The target is a winged helix-turn-helix transcriptional regulator from the DPANN group.

Target sequence: MKYVTPDEAYDYFLATLSNRNRIKILNLLLEGQKNVTELTKAVGVDQSTISNNLARLKSCGFVTMKPNGKERIYIINKETTEPLMRLINIHTKKYCIECIKRDKKK

Starting minibinder sequence: SPPTAAELLRGFYEDGVPMFRAGELTARQVRSFLRLYFMSLMRRAPESEREELRRAFRELRAEFARIAQ

This is the structural model for those sequences.
Amino acid sequence: MKYVTPDEAYDYFLATLSNRNRIKILNLLLEGQKNVTELTKAVGVDQSTISNNLARLKSCGFVTMKPNGKERIYIINKETTEPLMRLINIHTKKYCIECIKRDKKK
Amino acid sequence: SPPTAAELLRGFYEDGVPMFRAGELTARQVRSFLRLYFMSLMRRAPESEREELRRAFRELRAEFARIAQ
């Protein structure tokens, strides 16, 4: 059995957050729980892409899922992911958006 | 000029401290999120910025340890 070092775990965690669709999903879930149909409509990509990204987010602990009848409801992890996303959003409004705008003008 | 990697890390910390003081983040969360962002910045920072970035991380960890005591 191969050990996963702390750095490898961090790399996997960071790679999970380094996807635009997964970031969009997480920000939508900050607004409240949503099912796959709601996320698909809001993100604007095909449902299989949303489902795959939700599976990745769930396996890494960013979201949880509970069934509601025949639907699956996704909820952001309020103890870890929600406060992280709120801090990231504050920070990126101050710094990264302006850096992206400057790089595009070059 | 764009912010350096060290400036980005310090700004991230400065945004997190008020959340900690308001009870919106635990001390463990601040430490974990600071390390997470530090690792992310190290992956992308040019070599010329890496030593200053490492120094900033050490200083911010030490500062937060004092605040969280």

All structures and binding effects described here are computed, and none has been measured.

Problem: With the starting design as the baseline, what does p.Asp15Thr + p.Gln29His + p.Arg43Lys do in binder helices 1 and 2?

Solution: Predicted affinity is higher. Thr15 gives up aspartate's salt bridge to target Lys94 and lies against target Leu87 and Ile90, a nonpolar patch that plausibly suits its methyl group. His29 keeps the hydrogen bond to the target's Glu79 backbone and adds contact with target Pro83. Lys43 forms a salt bridge with target Asp11, which arginine only grazed. No single change can claim the gain, and all three enter the baseline.

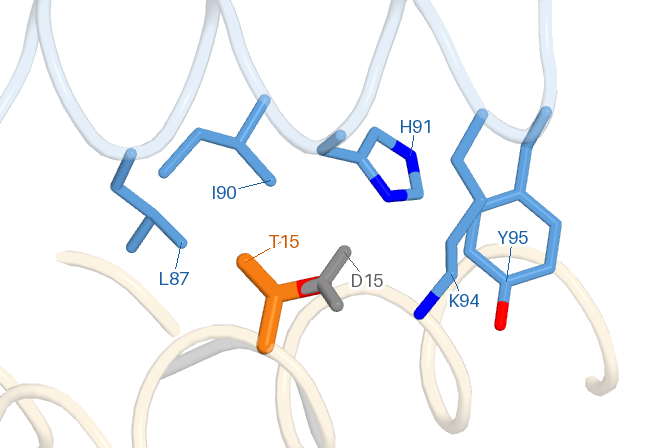
Binder change p.Asp15Thr is shown with target Leu87, Ile90 and Lys94, the old side chain in gray, the new in orange and target residues in blue. Dashes in these pictures mark polar contacts in a single prediction; some don't hold up in repeat predictions, and the text doesn't count them.

Problem: How does p.Leu25Val, in the loop between the binder's first two helices, fare?

Solution: The modelled interaction gets much weaker. Leu25 rests against target Pro83, which the shorter valine hardly reaches. Binder Met19 also loses contact with target Arg86, and binder Ser40 with target Leu14, suggesting that leucine's reach helps seat the wider interface. Leucine stays.

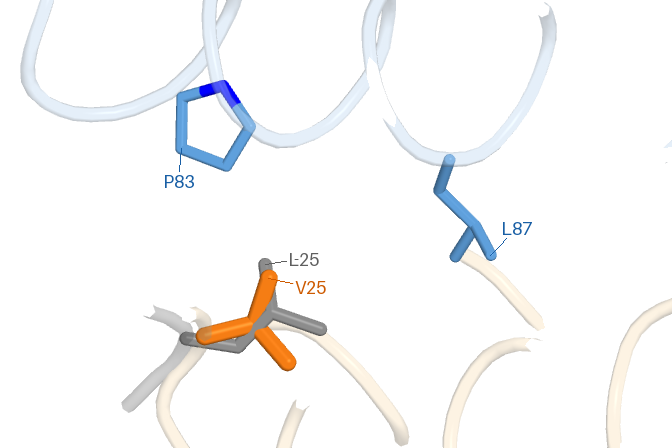
Binder change p.Leu25Val is shown with target Pro83 and Leu87.

Problem: What follows from p.Glu14Asp + p.Tyr37Ser, in binder helices 1 and 2?

Solution: The modelled interface deteriorates sharply, and no reliable binding arrangement emerges. In the baseline, Glu14 only brushes target Tyr95, whereas Tyr37 both lies against and hydrogen-bonds to target His91. Serine's lack of a ring and short reach make it the likelier cause, though the changes are not separated. Neither is kept.

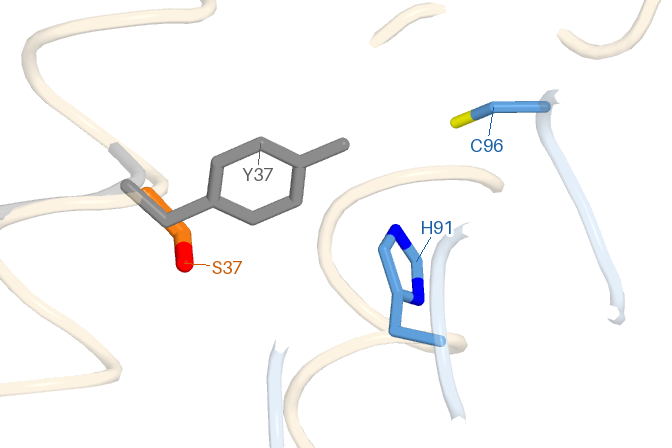
Binder change p.Tyr37Ser is overlaid on the baseline pose beside target His91 and Cys96.

Problem: What is the effect of p.Leu25Met + p.Tyr37Arg + p.Lys43Arg, in the binder's loop and helix 2?

Solution: Predicted affinity is far lower, and the candidate cannot be placed with confidence. The changes replace three interacting residues: Leu25 at target Pro83, Tyr37 at target His91 and Lys43 at target Asp11. Swapping an aromatic ring for a flexible, charged chain may be costly, but any of the three could contribute. The baseline stands.

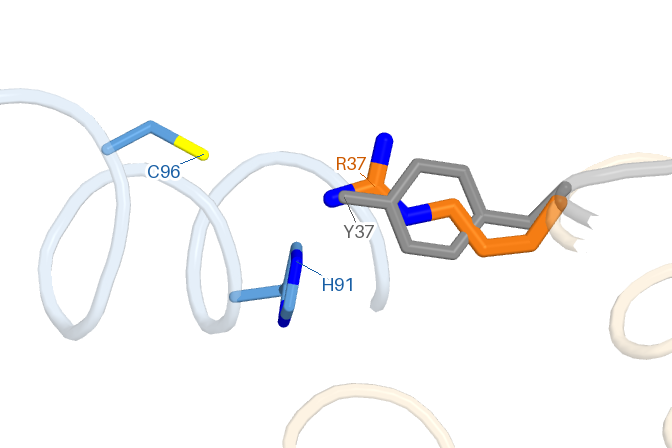
Binder change p.Tyr37Arg is overlaid on the baseline pose beside target His91 and Cys96.

Problem: Suppose binder helices 1 and 2 receive p.Leu8Phe + p.Tyr37Trp. What happens?

Solution: The modelled interaction becomes far weaker, with no dependable pose. Baseline Leu8 contacts target Tyr95, and Tyr37 engages nearby target His91. The larger side chains might crowd this region, and tryptophan also lacks tyrosine's hydroxyl. Both changes are dropped.

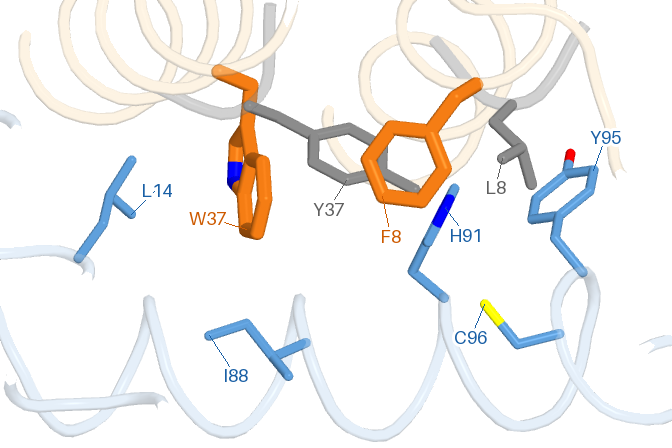
Binder changes p.Leu8Phe + p.Tyr37Trp appear with target Leu14, Ile88, His91, Tyr95 and Cys96.

Problem: How does p.Glu24Tyr + p.Arg35Glu + p.Leu36Lys, in the binder's loop and helix 2, compare with the baseline?

Solution: Predicted affinity is much lower, and the binder's placement is uncertain. Before the changes, Glu24 skims target Pro83, Arg35 leans on target Tyr10, and Leu36 nestles among target Tyr10, Phe13, Leu14 and Leu84. Putting a charged lysine into that hydrophobic cluster is a plausible cause, although it is not tested alone. The candidate is set aside.

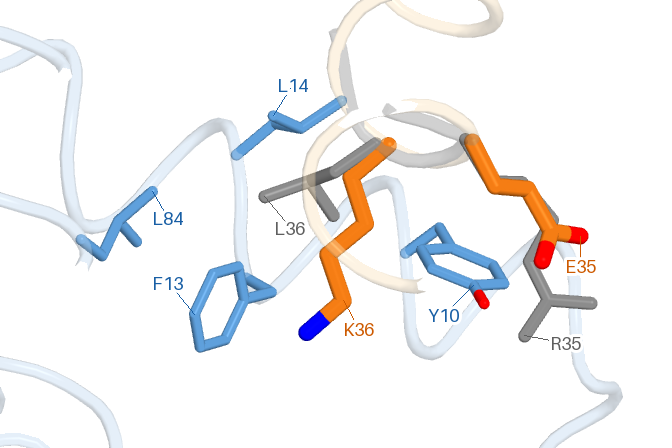
Binder changes p.Arg35Glu + p.Leu36Lys are overlaid on the baseline pose with target Tyr10, Phe13, Leu14 and Leu84.

Problem: What does p.Met39His do in binder helix 2?

Solution: The modelled interface improves. Methionine contacts target Tyr10; histidine keeps that contact, reaches target Asp7 and hydrogen-bonds to target Asp11. A ring that can donate a hydrogen bond seems well matched to this mixed aromatic and acidic surface. His39 joins the baseline.

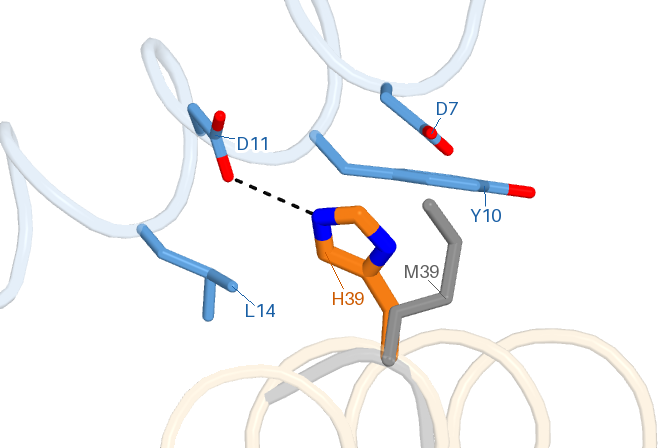
Binder change p.Met39His is shown with target Asp7, Tyr10, Asp11 and Leu14.

Problem: One turn earlier in that helix, what comes of p.Arg35Asn?

Solution: Predicted affinity is about the same. Arginine lies along target Tyr10, while the shorter asparagine makes only glancing contact, so this interaction appears to contribute little. The baseline retains Arg35.

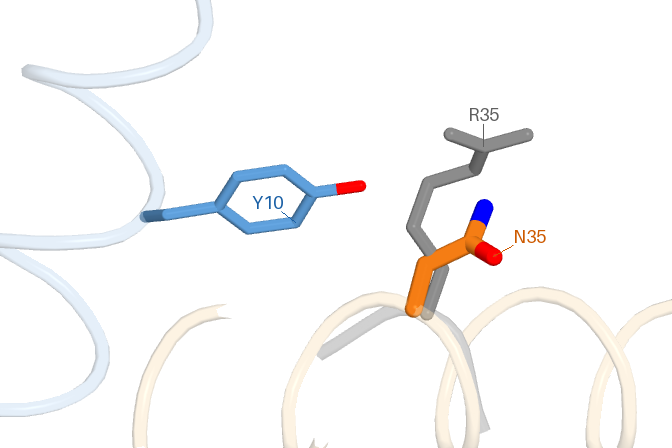
Binder change p.Arg35Asn appears beside target Tyr10.

Problem: How does the binder respond to p.Pro2Val + p.Leu8Gly + p.Phe12Tyr, in its opening loop and helix 1?

Solution: The modelled interaction gets much weaker, leaving no trustworthy pose. In the baseline, Pro2 contacts target Arg102, Leu8 lightly touches target His91 and Tyr95, and Phe12 sits against target Leu87 and His91. Glycine may destabilize the helix, and tyrosine may bring a hydroxyl into a snug site, but these effects cannot be disentangled. None of the changes is adopted.

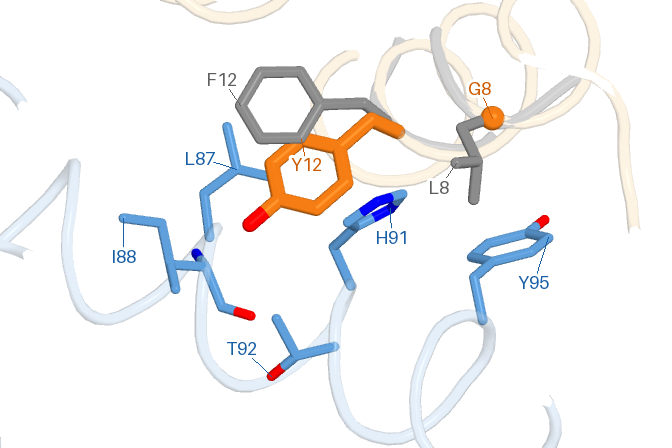
Binder changes p.Leu8Gly + p.Phe12Tyr are overlaid on the baseline pose with target Leu87, His91 and Tyr95.

Problem: What is the result of p.Arg50Lys in binder helix 3?

Solution: The modelled interface is essentially unchanged. Neither residue makes lasting contact with the target, and the positive charge is conserved, which probably explains the indifference. Arg50 remains.

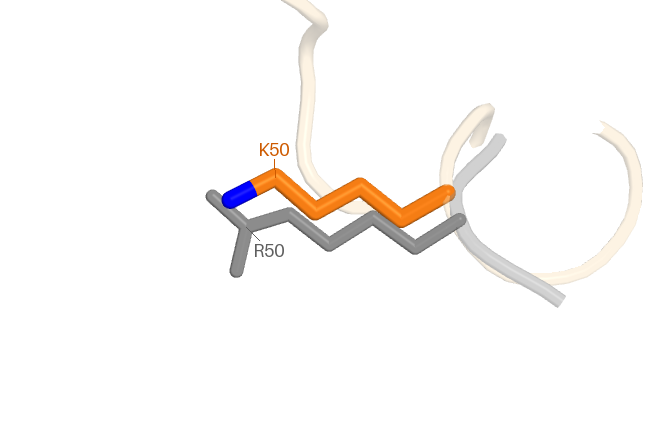
Binder change p.Arg50Lys is shown with no target residue near enough to draw.

Problem: Consider p.Pro3Glu + p.Phe33Tyr + p.Arg35Glu, in the binder's opening loop and helix 2. How does it fare?

Solution: Predicted affinity is far lower, despite new hydrogen bonds. Tyr33 keeps phenylalanine's contacts with target Pro83, Leu84 and Leu87 and bonds to the target backbone at Thr80 and Leu84. Glu35 stays against target Tyr10 and adds a hydrogen bond to it. Glu3 trades proline's contact with target Cys99 for faint touches there and nearby. The contacts do not readily explain so large a loss; stripping water from the new polar groups may cost more than their bonds repay. The baseline holds.

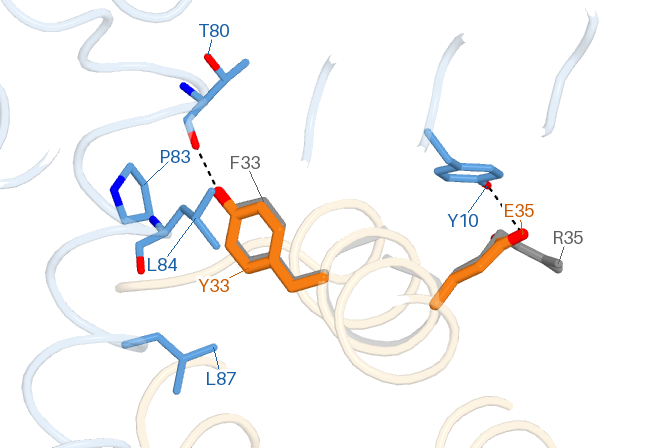
Binder changes p.Phe33Tyr + p.Arg35Glu appear with target Tyr10, Thr80, Pro83, Leu84 and Leu87.

Problem: What happens with p.Ser40His + p.Ala65Pro, in binder helices 2 and 3?

Solution: The modelled interaction gets stronger. His40 contacts target Leu14, as serine does, while position 65 has no persistent target contact before or after. The larger histidine may cover the leucine more fully, but the contacts do not establish which change is responsible. Both are carried forward.

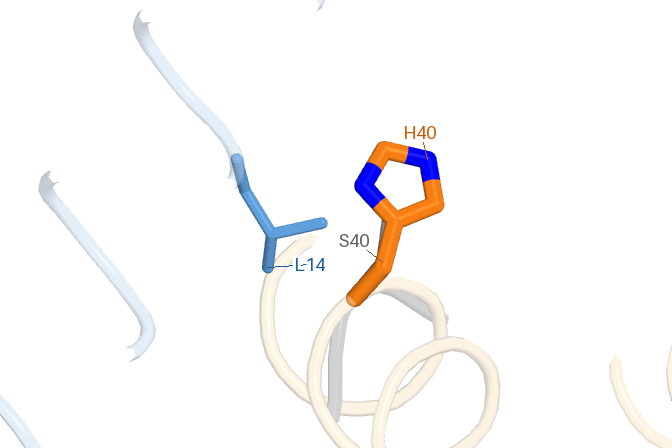
Binder change p.Ser40His is shown beside target Leu14.

Problem: What does p.Pro18Asp + p.Ala27Pro do in binder helices 1 and 2?

Solution: Predicted affinity stays roughly level. Neither position engages the target consistently with either its old or its new residue. Proline can reshape a helix, but removing one and adding another seems tolerated here. The baseline keeps Pro18 and Ala27.

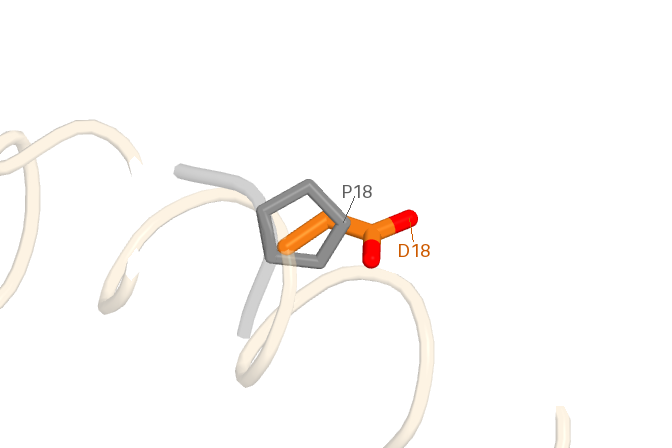
Binder change p.Pro18Asp is shown with no target residue close enough to include.

Problem: How does p.Pro2Tyr + p.Phe12Tyr + p.Leu36Ser, spanning the binder's opening loop and first two helices, turn out?

Solution: The modelled interface deteriorates greatly, and no convincing pose is found. Baseline Pro2 only grazes target Cys99. Phe12, however, lies against target Leu87 and His91 and hydrogen-bonds to the latter through its backbone, while Leu36 meets target Tyr10, Phe13 and Leu14. Making both hydrophobic positions more polar probably hurts, though their shares are unknown. The candidate is discarded.

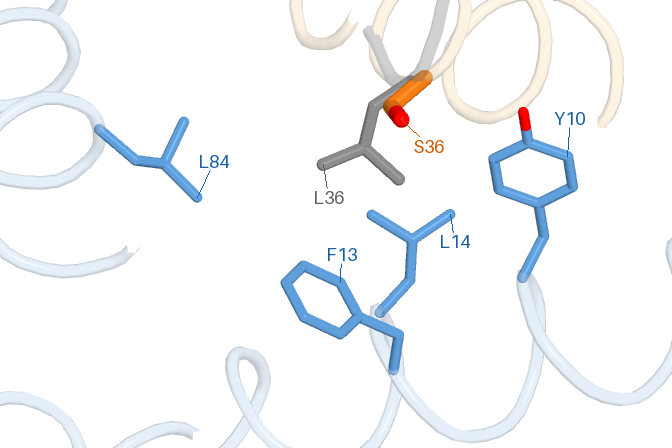
Binder change p.Leu36Ser is overlaid on the baseline pose with target Tyr10, Phe13, Leu14 and Leu84.

Problem: What is the effect of p.Lys43Val in binder helix 2?

Solution: Predicted affinity is lower. Lysine rests against target Asp11 and forms a salt bridge with it, whereas the short, uncharged valine has no stable target contact. This isolated change suggests that reach and positive charge are useful here. Lys43 stays.

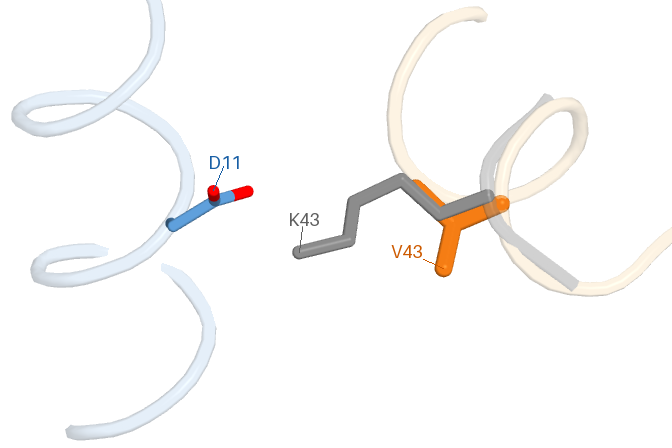
Binder change p.Lys43Val appears beside target Asp11.

Problem: What comes of p.Tyr13Phe in binder helix 1?

Solution: The modelled interaction is about as strong as before. Neither ring maintains contact with the target, so the hydroxyl appears dispensable. The baseline continues with Tyr13.

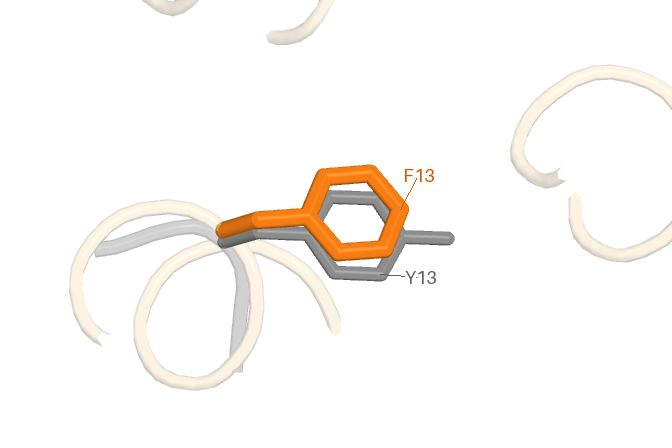
Binder change p.Tyr13Phe is shown with no target residue within drawing range.

Problem: How does p.His29Gln + p.Tyr37Arg + p.Leu53Val, in binder helices 2 and 3, compare?

Solution: The modelled interface deteriorates. Gln29 preserves the hydrogen bond to the target's Glu79 backbone but loses contact with target Pro83. Arg37 likewise hydrogen-bonds to target His91 without reproducing tyrosine's packing. Position 53 has no sustained target contact either way. The two rings may therefore offer something beyond their hydrogen bonds, although an effect of Val53 on the fold cannot be excluded. The baseline is retained.

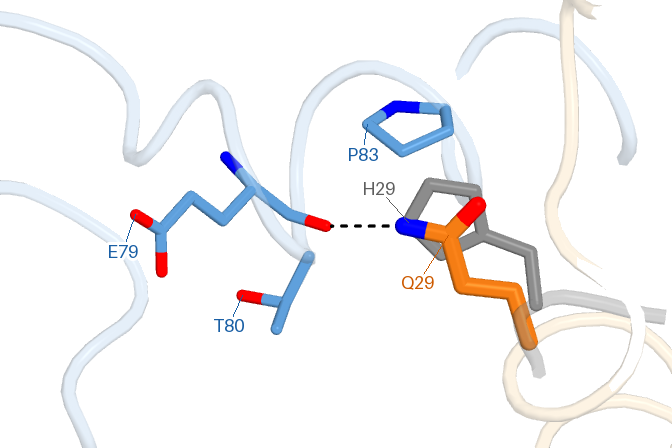
Binder change p.His29Gln is shown with target Glu79, Thr80 and Pro83.

Problem: What follows from p.His29Tyr + p.Leu36Ile + p.His40Leu, all in binder helix 2?

Solution: The modelled interaction gets weaker. Tyr29 lies against target Glu79 and Thr80, losing histidine's hydrogen bond and its contact with target Pro83. Ile36 and Leu40 keep their predecessors' partners. Elsewhere, binder Phe33 loses target Pro83 and Leu87, while binder Met19 gains target Pro83 and binder His39 gains target Asp7. The missing bond and shifted packing may account for the decline, but no change is isolated. None is kept.

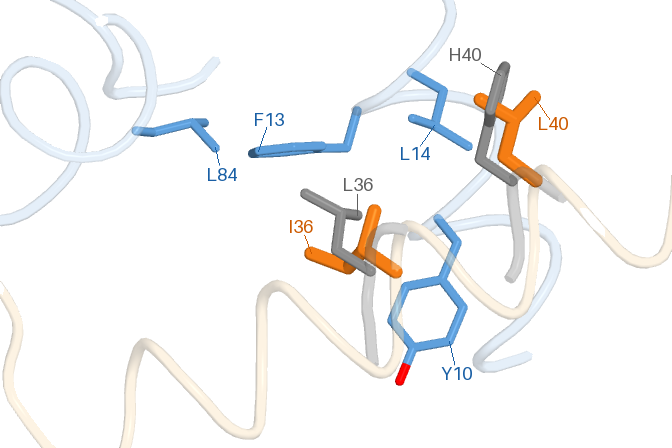
Binder changes p.Leu36Ile + p.His40Leu appear with target Tyr10, Phe13, Leu14 and Leu84.

The best design overall carries p.Asp15Thr + p.Gln29His + p.Met39His + p.Ser40His + p.Arg43Lys + p.Ala65Pro. Its predicted affinity is far higher than that of the starting design, and its interface is modelled with confidence.

Final sequence: SPPTAAELLRGFYETGVPMFRAGELTARHVRSFLRLYFHHLMKRAPESEREELRRAFRELRAEFPRIAQ

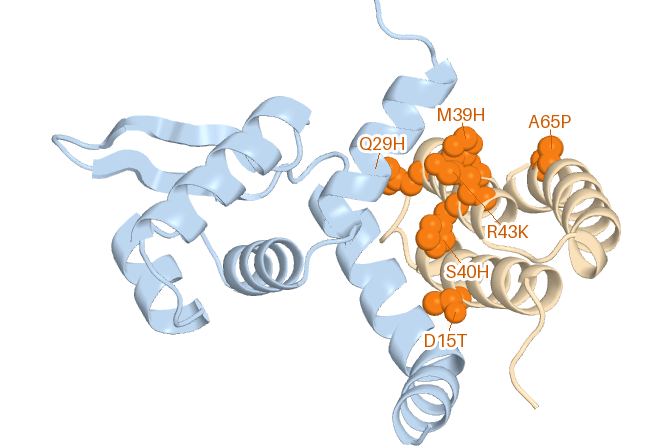
The whole final complex shows the target in pale blue and the binder in pale orange, with side chains that differ from the start as orange spheres.

Against this target, the predictions favor a hydrophobic core. Binder Phe12, Met19, Leu25 and Phe33, flanked by Thr15, cover the target helix from Pro83 to His91, while binder Leu36 meets target Tyr10, Phe13 and Leu14. Around that core they favor rings that both pack and hydrogen-bond: binder His29 at target Glu79 and Pro83, Tyr37 at target His91, and His39 at target Tyr10 and Asp11. Binder Lys43 supplies a long, positive partner for target Asp11, and His40 covers target Leu14, though its benefit is seen only together with binder Pro65.

The predictions disfavor shortening binder Leu25 or removing the Lys43 salt bridge. With less certainty, because the evidence comes from combined changes, they also disfavor adding polarity at binder positions 12, 33 and 36 or replacing Tyr37. The changes tried at binder positions 13, 18, 27 and 50, away from the interface, make little predicted difference.